# Designing a minibinder against a DUF4468 domain-containing protein

The target is a DUF4468 domain-containing protein from Bdellovibrionota.

Target sequence: MHRVAWVRFIRNAAAVTAAVAGAVLPGCVSAYKQSVGSDSVRTFQRIFLTDFNIAWESVLVALKSSRLDVSNREGGVVLTKWTDNTAERNFTDSFGSADSYLKAQYRFRVTVAKGFYNGKPSVKVSVQKDQLVQRDVLEGWRSVESDEVDENTLLYRIGRTIHLKTELAKIEEERIKKELENVEF

Starting binder sequence: QENEEFLDAFLNEENMKLLYEALKDDDIMEEFQDYYDEAAAEDGDDDDDEDEILYYFRQFIRELLEEEEQ

The two are predicted to dock like this:
């Protein structure tokens, strides 16, 4: 029963695809065209059908390994401290034929803003990465373009946490609702 | 410590079953499949029954919510 039944349930998930039509709510309201309208700064952003508290906490979870310079919940802004990534940049850029850096450091700026999407309360999360490099002590720091990988990775991590917390919240609300309907002496 | 107690109560068996069904078509399940394959292979367990899958699924979710390493 176990092996055959659940394997067939998994394969029959295609039959459930029609029911998935109602699952439009996931945070996969695509982060399309985030790199299109850039002038001097590229930002990556997604809109989530969730409340602000869930999105804010999810950003903090995703940035737990980072040291924070600013964490302003009222303004919806998180700014990380500068973090050394010299080794990673030199390793990554060796595949791109870039020269070695003496030092490299980066930081993230993440914003969480309340809004509406198709008339429903929503939250927009935006990620910006600042990358600095130094080739020579005498030249100082200069800004370089991001390869956009880290921003997309961070948005993905934020989004999966938001999705998890949102689904768990829905499950708990449904349980409470059922218990209230089934009150009995 | 308080966070751990909250997660234990919140990540109960019933919630995990409901969460699994809610997420079964989500991209996160590809990450869970990799997690499960690695974890189950190390244990050398028998058939992949529902209790075993839910056990590792709960561990996977807990690690995502607790920042599995600091």
């Amino acid at each position: 029963m176990h092996r055959v039944a659940w394997v067939r349930f998994i394969r029959n998930a295609a039959a459930v695809t029609a029911a998935v039509a109602g699952a439009v709510l996931p945070g996969c309201v695509s982060a399309y065209k985030q790199s299109v309208g850039s002038d001097s700064v590229r930002t990556f952003q997604r809109i989530f059908l969730t409340d602000f508290n869930i999105a804010w906490e999810s950003v903090l979870v995703a940035l737990k390994s980072s040291r924070l310079d600013v964490s302003n919940r009222e303004g919806g802004v998180v700014l990380t401290k500068w973090t050394d990534n010299t080794a990673e940049r030199n390793f990554t850029d060796s595949f791109g034929s870039a020269d070695s850096y003496l030092k490299a450091q980066y930081r993230f700026r993440v914003t969480v803003a309340k809004g509406f999407y198709n008339g429903k309360p929503s939250v927009k999360v935006s990620v910006q990465k600042d990358q600095l490099v130094q080739r020579d002590v005498l030249e100082g720091w200069r800004s370089v373009e991001s390869d956009e990988v880290d921003e997309n990775t961070l948005l993905y991590r934020i989004g999966r946490t938001i999705h998890l917390k949102t689904e768990l919240a829905k499950i708990e609300e449904e349980r409470i609702k059922k218990e209230l309907e089934n009150v009995e002496f | 410590q308080e966070n751990e107690e909250f997660l234990d109560a919140f990540l109960n068996e019933e919630n995990m079953k409901l969460l699994y069904e809610a997420l079964k078509d989500d991209d996160i399940m590809e990450e869970f499949q990799d997690y499960y394959d690695e974890a189950a292979a190390e244990d050398g367990d028998d058939d992949d029954d529902e209790d075993e899958i839910l056990y590792y699924f709960r561990q996977f979710i807990r690690e995502l919510l607790e920042e599995e390493e600091q």

All structures, and the effects of every swap, are computed predictions rather than measurements.

## 1. Glu14→Tyr + Leu18→Tyr

Predicted binding with Glu14→Tyr + Leu18→Tyr worsens. In the binder's second helix, Glu14 forms a salt bridge with target Arg175, and Leu18 rests against target Ile171. The mutant cannot be placed reliably, so lost charge and added bulk are only possible causes. The starting sequence remains the working design.

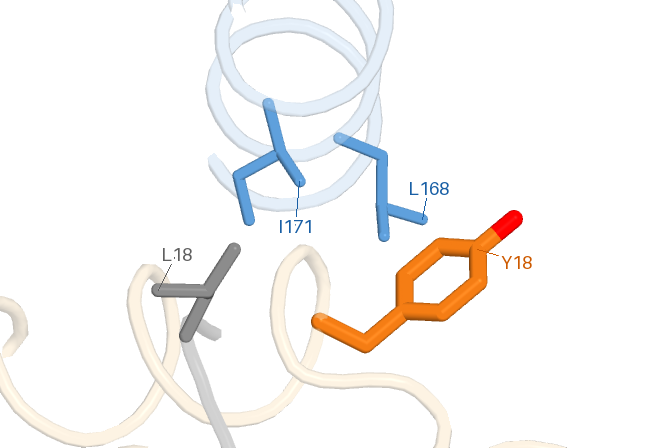
Leu18→Tyr overlaid on the earlier pose, with the old side chain gray, the new one orange, and target Leu168 and Ile171 blue. Dashes in these pictures mark polar contacts in a single prediction; only those that persist from model to model count as bonds in the text.

## 2. Phe10→Tyr + Leu18→Tyr + Glu31→Ile

Computationally, this triple mutant binds less well than the working design. Originally, Phe10 in helix 1 lies against target Leu168 and Glu172, while Glu31 in helix 3 hydrogen-bonds to target Tyr156 and pairs with Arg160. Isoleucine can make neither polar link, and Tyr18 is again a suspect, but no dependable pose emerges to distinguish them.

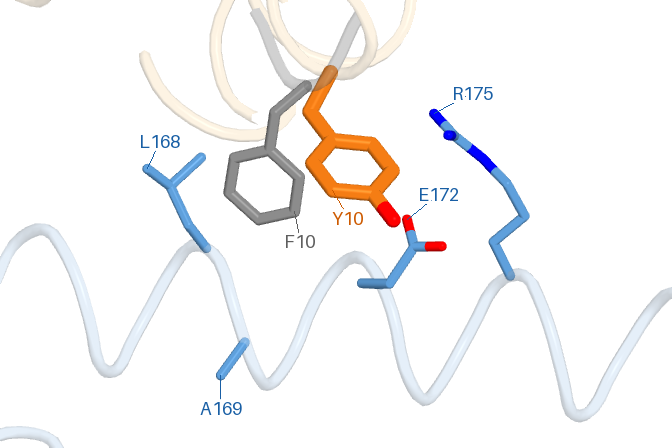
Phe10→Tyr overlaid on the earlier pose, near target Leu168 and Glu172.

## 3. Asn12→Glu + Asn15→Ile + Lys24→Phe

For this mutant, modelled binding probably deteriorates. Binder Asn15 hydrogen-bonds to target Arg175, whereas loop residues Asn12 and Lys24 only graze the target. Losing that bond may matter, although the mutant's placement is too uncertain to tell.

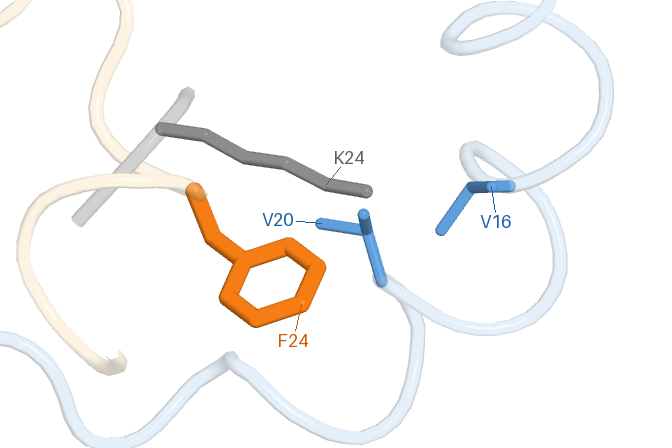
Lys24→Phe overlaid on the earlier pose, near target Val16 and Val20.

## 4. Lys24→Glu + Glu66→Ser

One would expect Lys24→Glu + Glu66→Ser to bind far more tightly than the working design. The binder repositions: Glu24 settles against target Phe9, and Ser66, replacing a loop glutamate with no lasting contact, makes a backbone hydrogen bond to target Lys64. Binder Glu63 gains one too. Better anchoring of the binder's tail plausibly helps, though neither swap is tested alone. Both are carried forward.

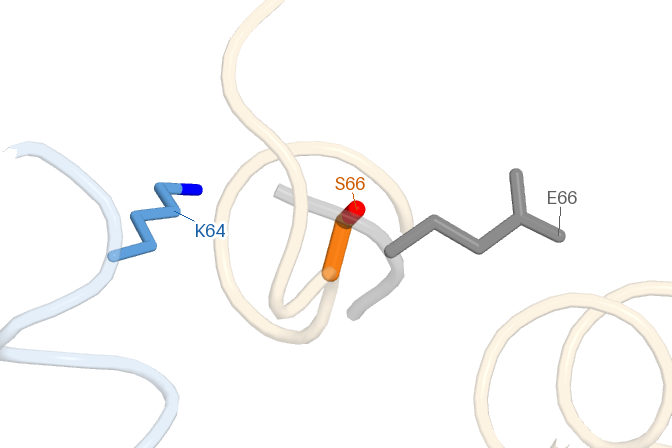
Glu66→Ser beside target Lys64.

## 5. Ala22→Arg

Ala22→Arg, placed in the working design, shifts predicted binding favorably. From helix 2, alanine scarcely reaches target Glu167. Arginine forms salt bridges with target Glu167 and Glu174 and lies along Ile171, so its length and charge appear to suit this acidic patch. The swap is kept.

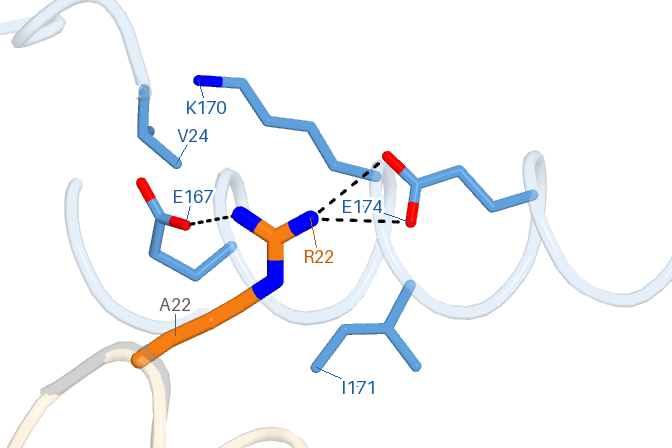
Ala22→Arg in the mutant's pose, among target Glu167, Lys170, Ile171 and Glu174.

## 6. Asp27→Lys

It would seem that Asp27→Lys leaves predicted affinity where it was. This helix 3 aspartate has no stable partner, and lysine merely brushes target Ala21, apparently too little to matter. The swap is not adopted.

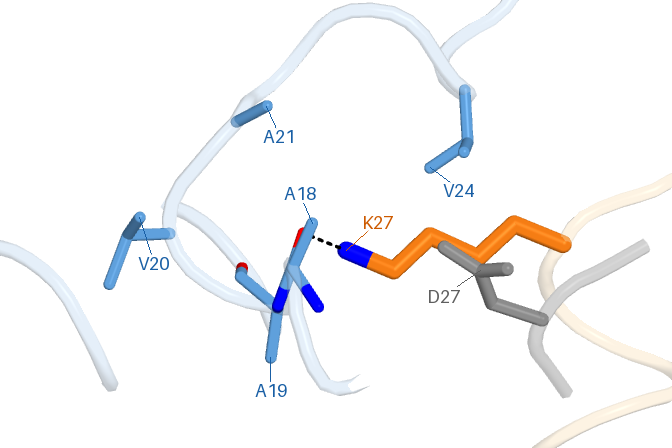
Asp27→Lys near target Val20, Ala21 and Val24.

## 7. Tyr20→Arg + Ile53→Phe

Computed binding with Tyr20→Arg + Ile53→Phe holds. Tyr20 in helix 2 and Ile53 in helix 4 both touch target Trp6, and neither replacement maintains a target contact. Their packing against Trp6 therefore seems dispensable. The working design stands.

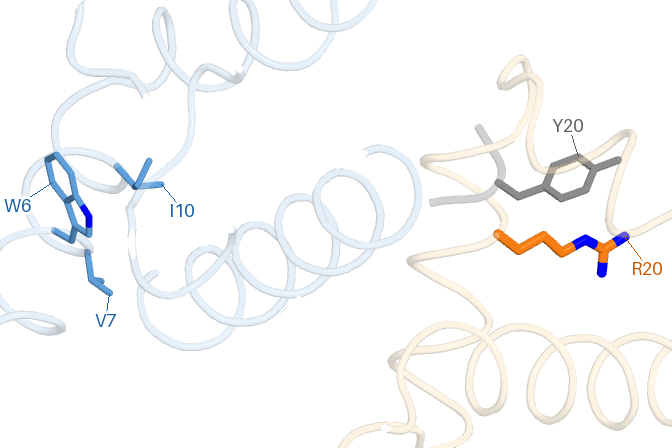
Tyr20→Arg near target Trp6, Val7 and Ile10.

## 8. Phe10→Tyr + Glu14→Asp + Tyr35→Phe

Computationally, this mutant binds comparably to the working design, which is retained. Tyr10 preserves the ring's contacts and adds target Ala169. The shorter Asp14 touches target Arg175 without the salt bridge, and binder position 35 stays out of contact. Tyr10 seems tolerable, pointing suspicion at the other swaps in mutant 2.

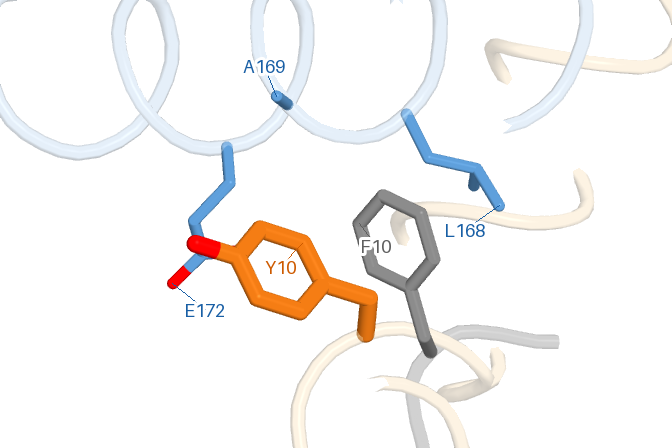
Phe10→Tyr beside target Leu168, Ala169 and Glu172.

## 9. Asp25→Gly + Asp26→Glu + Asp27→Lys

For this mutant, modelled binding probably improves. In the loop before helix 3, position 25 still has no partner, while the longer Glu26 keeps the hydrogen bond to target His163 and adds packing against it. The pose adjusts, bringing Lys27 onto target Tyr156 and binder Leu23 onto target Leu164. Since Lys27 alone made no difference, the gain likely needs the neighboring swaps, perhaps through glycine's flexibility. All three join the working design.

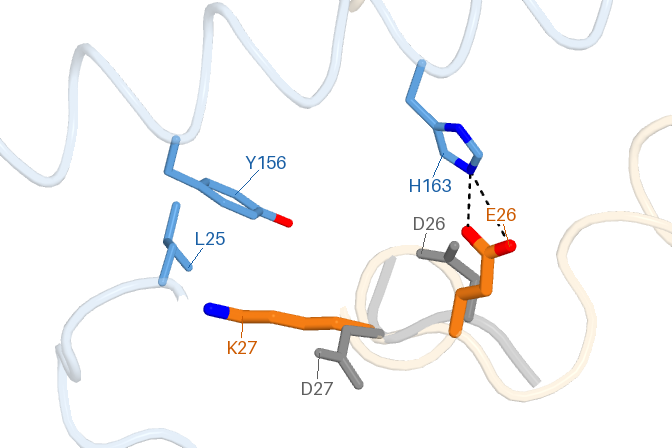
Asp26→Glu + Asp27→Lys in the mutant's pose, with target Tyr156 and His163.

## 10. Tyr20→Phe

One would expect the Tyr20→Phe mutant to bind about as tightly as the working design. Without its hydroxyl, the ring keeps target Trp6 and also meets Ala5 and Phe9. The broader nonpolar contact brings no evident benefit, and the swap is set aside.

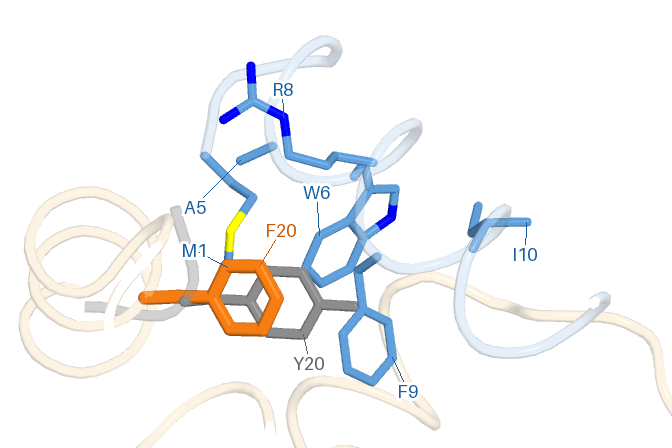
Tyr20→Phe among target Ala5, Trp6 and Phe9.

## 11. Ala9→Lys

Ala9→Lys, placed in the working design, leaves predicted binding about where it was. Neither side chain engages the target from this helix 1 position, which probably explains the indifference. Alanine stays.

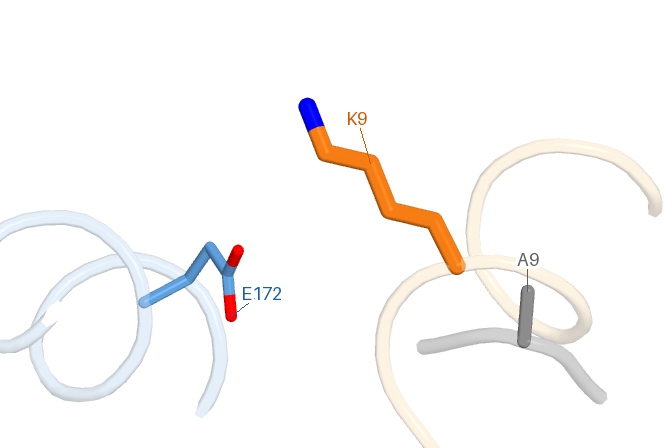
Ala9→Lys in the mutant's pose, near target Glu172.

## 12. Arg22→Ala + Gly25→Asp + Lys27→Asp

It would seem that these three reversions leave computed affinity lower. Ala22 gives up the salt bridges to target Glu167 and Glu174, while Asp25 and Asp27 only skim target His163 and Tyr156, respectively. Binder Glu26 also loses its hold on His163. The result fits the earlier benefit of Arg22 without isolating it, and the reversions are dropped.

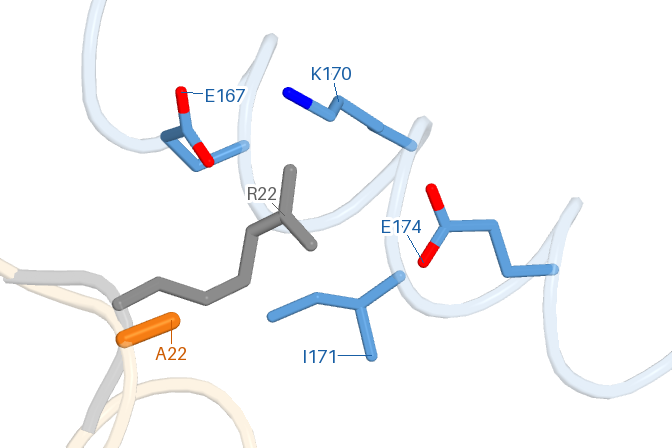
Arg22→Ala near target Glu167, Ile171 and Glu174.

## 13. Tyr20→Phe + Glu30→Asp + Asp47→Pro

Predicted binding with these three swaps holds. Phe20 preserves packing against target Trp6, binder position 30 trades a glancing contact with target Thr17 for one with His2, and loop position 47 remains unengaged. None is carried forward.

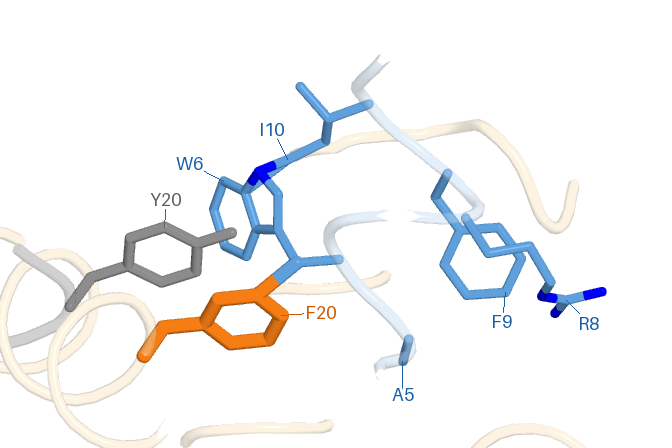
Tyr20→Phe near target Trp6, Phe9 and Ile10.

## 14. Glu14→Asp + Glu67→Leu + Glu69→Met

Computationally, this mutant binds much like the working design. Asp14 loses an already faint contact with target Arg175. In the binder's tail, Leu67 packs against target Leu60 and Val61, where glutamate made little contact, and Met69 adds target Lys64 to the existing Ser65 contact. The extra nonpolar packing yields no clear gain, and the swaps are left out.

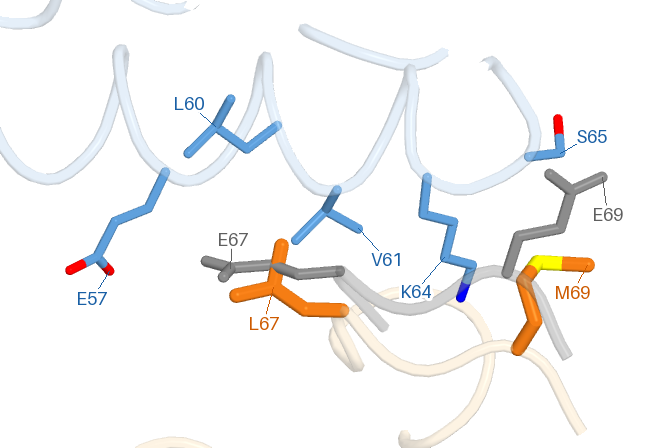
Glu67→Leu + Glu69→Met beside target Leu60, Val61, Lys64 and Ser65.

## 15. Tyr20→Gln + Glu21→Trp + Glu69→Asn

For this mutant, modelled binding probably deteriorates sharply. Beforehand, Tyr20 touches target Trp6, Glu69 touches target Ser65, and Glu21 has no steady partner. Positions 20 and 69 have tolerated other swaps, making the bulky Trp21 in helix 2 a suspect, but without a trustworthy pose the cause stays open. The mutant is discarded.

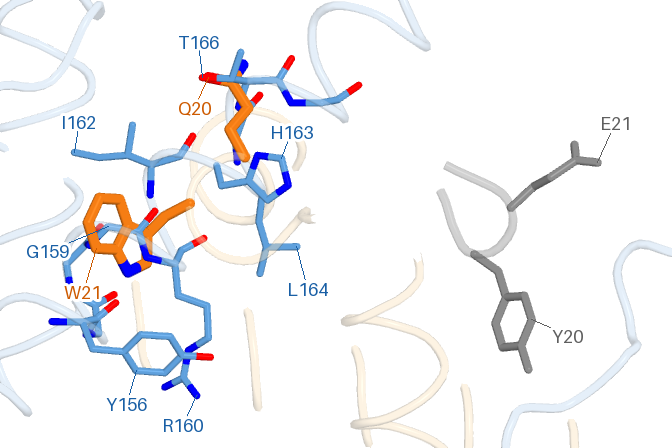
Tyr20→Gln + Glu21→Trp overlaid on the earlier pose, with target Tyr156 through Glu167.

## 16. Tyr20→Leu + Glu50→Val + Leu64→Tyr

One would expect this mutant to bind far more weakly than the working design. Leu20 and Val50 lose touch with target Trp6, although mutant 7 tolerated a similar loss. In helix 4, Tyr64 retains leucine's contacts with target Arg160 and Leu164 and adds a backbone hydrogen bond to target Lys64. However, the binder moves, and its Lys27 and Glu31 leave target Tyr156. The larger ring may disturb the central fit. None of the swaps is kept.

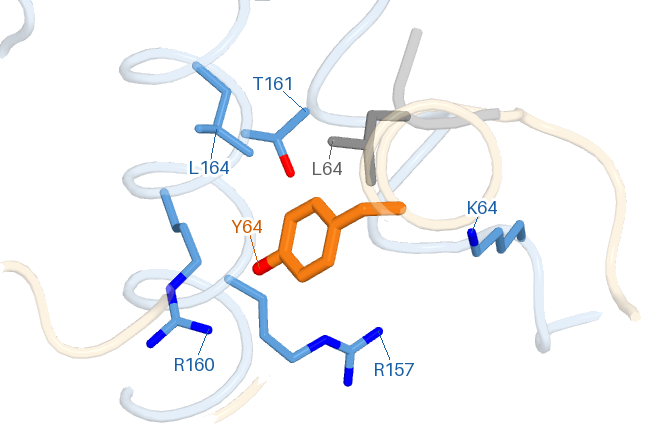
Leu64→Tyr among target Lys64, Arg160 and Leu164.

## 17. Asp47→Pro

Asp47→Pro, placed alone in the working design, leaves predicted binding essentially unchanged. Neither residue contacts the target, and the loop appears to accept proline's rigidity, as in mutant 13. Aspartate stays.

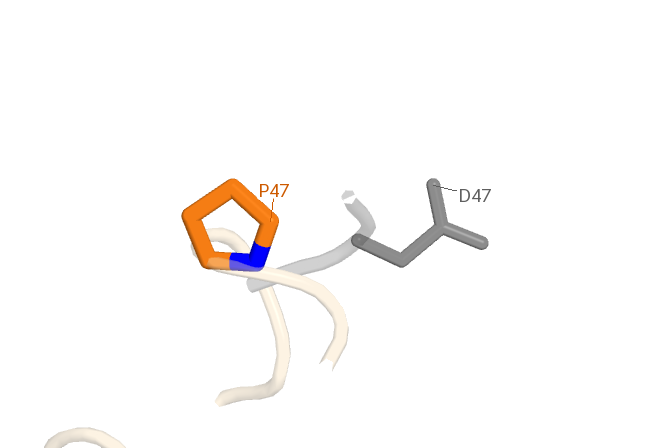
Asp47→Pro in the mutant's pose, with no target residue close enough to draw.

## What the predictions favor

The best design overall is mutant 9, predicted to bind far better than the start, with a confidently modelled interface. It carries Ala22→Arg + Lys24→Glu + Asp25→Gly + Asp26→Glu + Asp27→Lys + Glu66→Ser.

Final binder sequence: QENEEFLDAFLNEENMKLLYERLEGEKIMEEFQDYYDEAAAEDGDDDDDEDEILYYFRQFIRELLSEEEQ

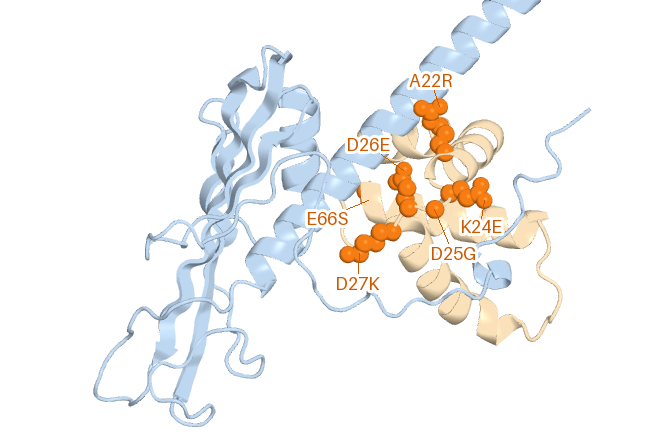
The final complex, with the target pale blue, the binder pale orange, and side chains that differ from the start as orange spheres.

The predictions favor a nonpolar center covering target Leu164, Leu168 and Ile171, supplied chiefly by the binder's aromatic Phe10 and aliphatic Leu18, Leu19, Leu23, Ile28, Ile61, Leu64 and Leu65.

Around it, they favor matched polar side chains. The clearest case is a long, positive Arg22 facing target Glu167 and Glu174. Binder Glu31 suits target Tyr156 and Arg160, and binder Asn15 offers a hydrogen bond to target Glu172. Other preferences are supported only in groups: Gly25, Glu26 and Lys27 beside target His163 and Tyr156, and Glu24 with Ser66, which meet target Phe9 and Lys64.

Extra packing from binder positions 20, 67 and 69 offers little predicted gain. The predictions caution against bulky aromatics at binder positions 18, 21 and 64, and against nonpolar replacements for Asn15 or Glu31, although each of these warnings rests on mutants with several swaps.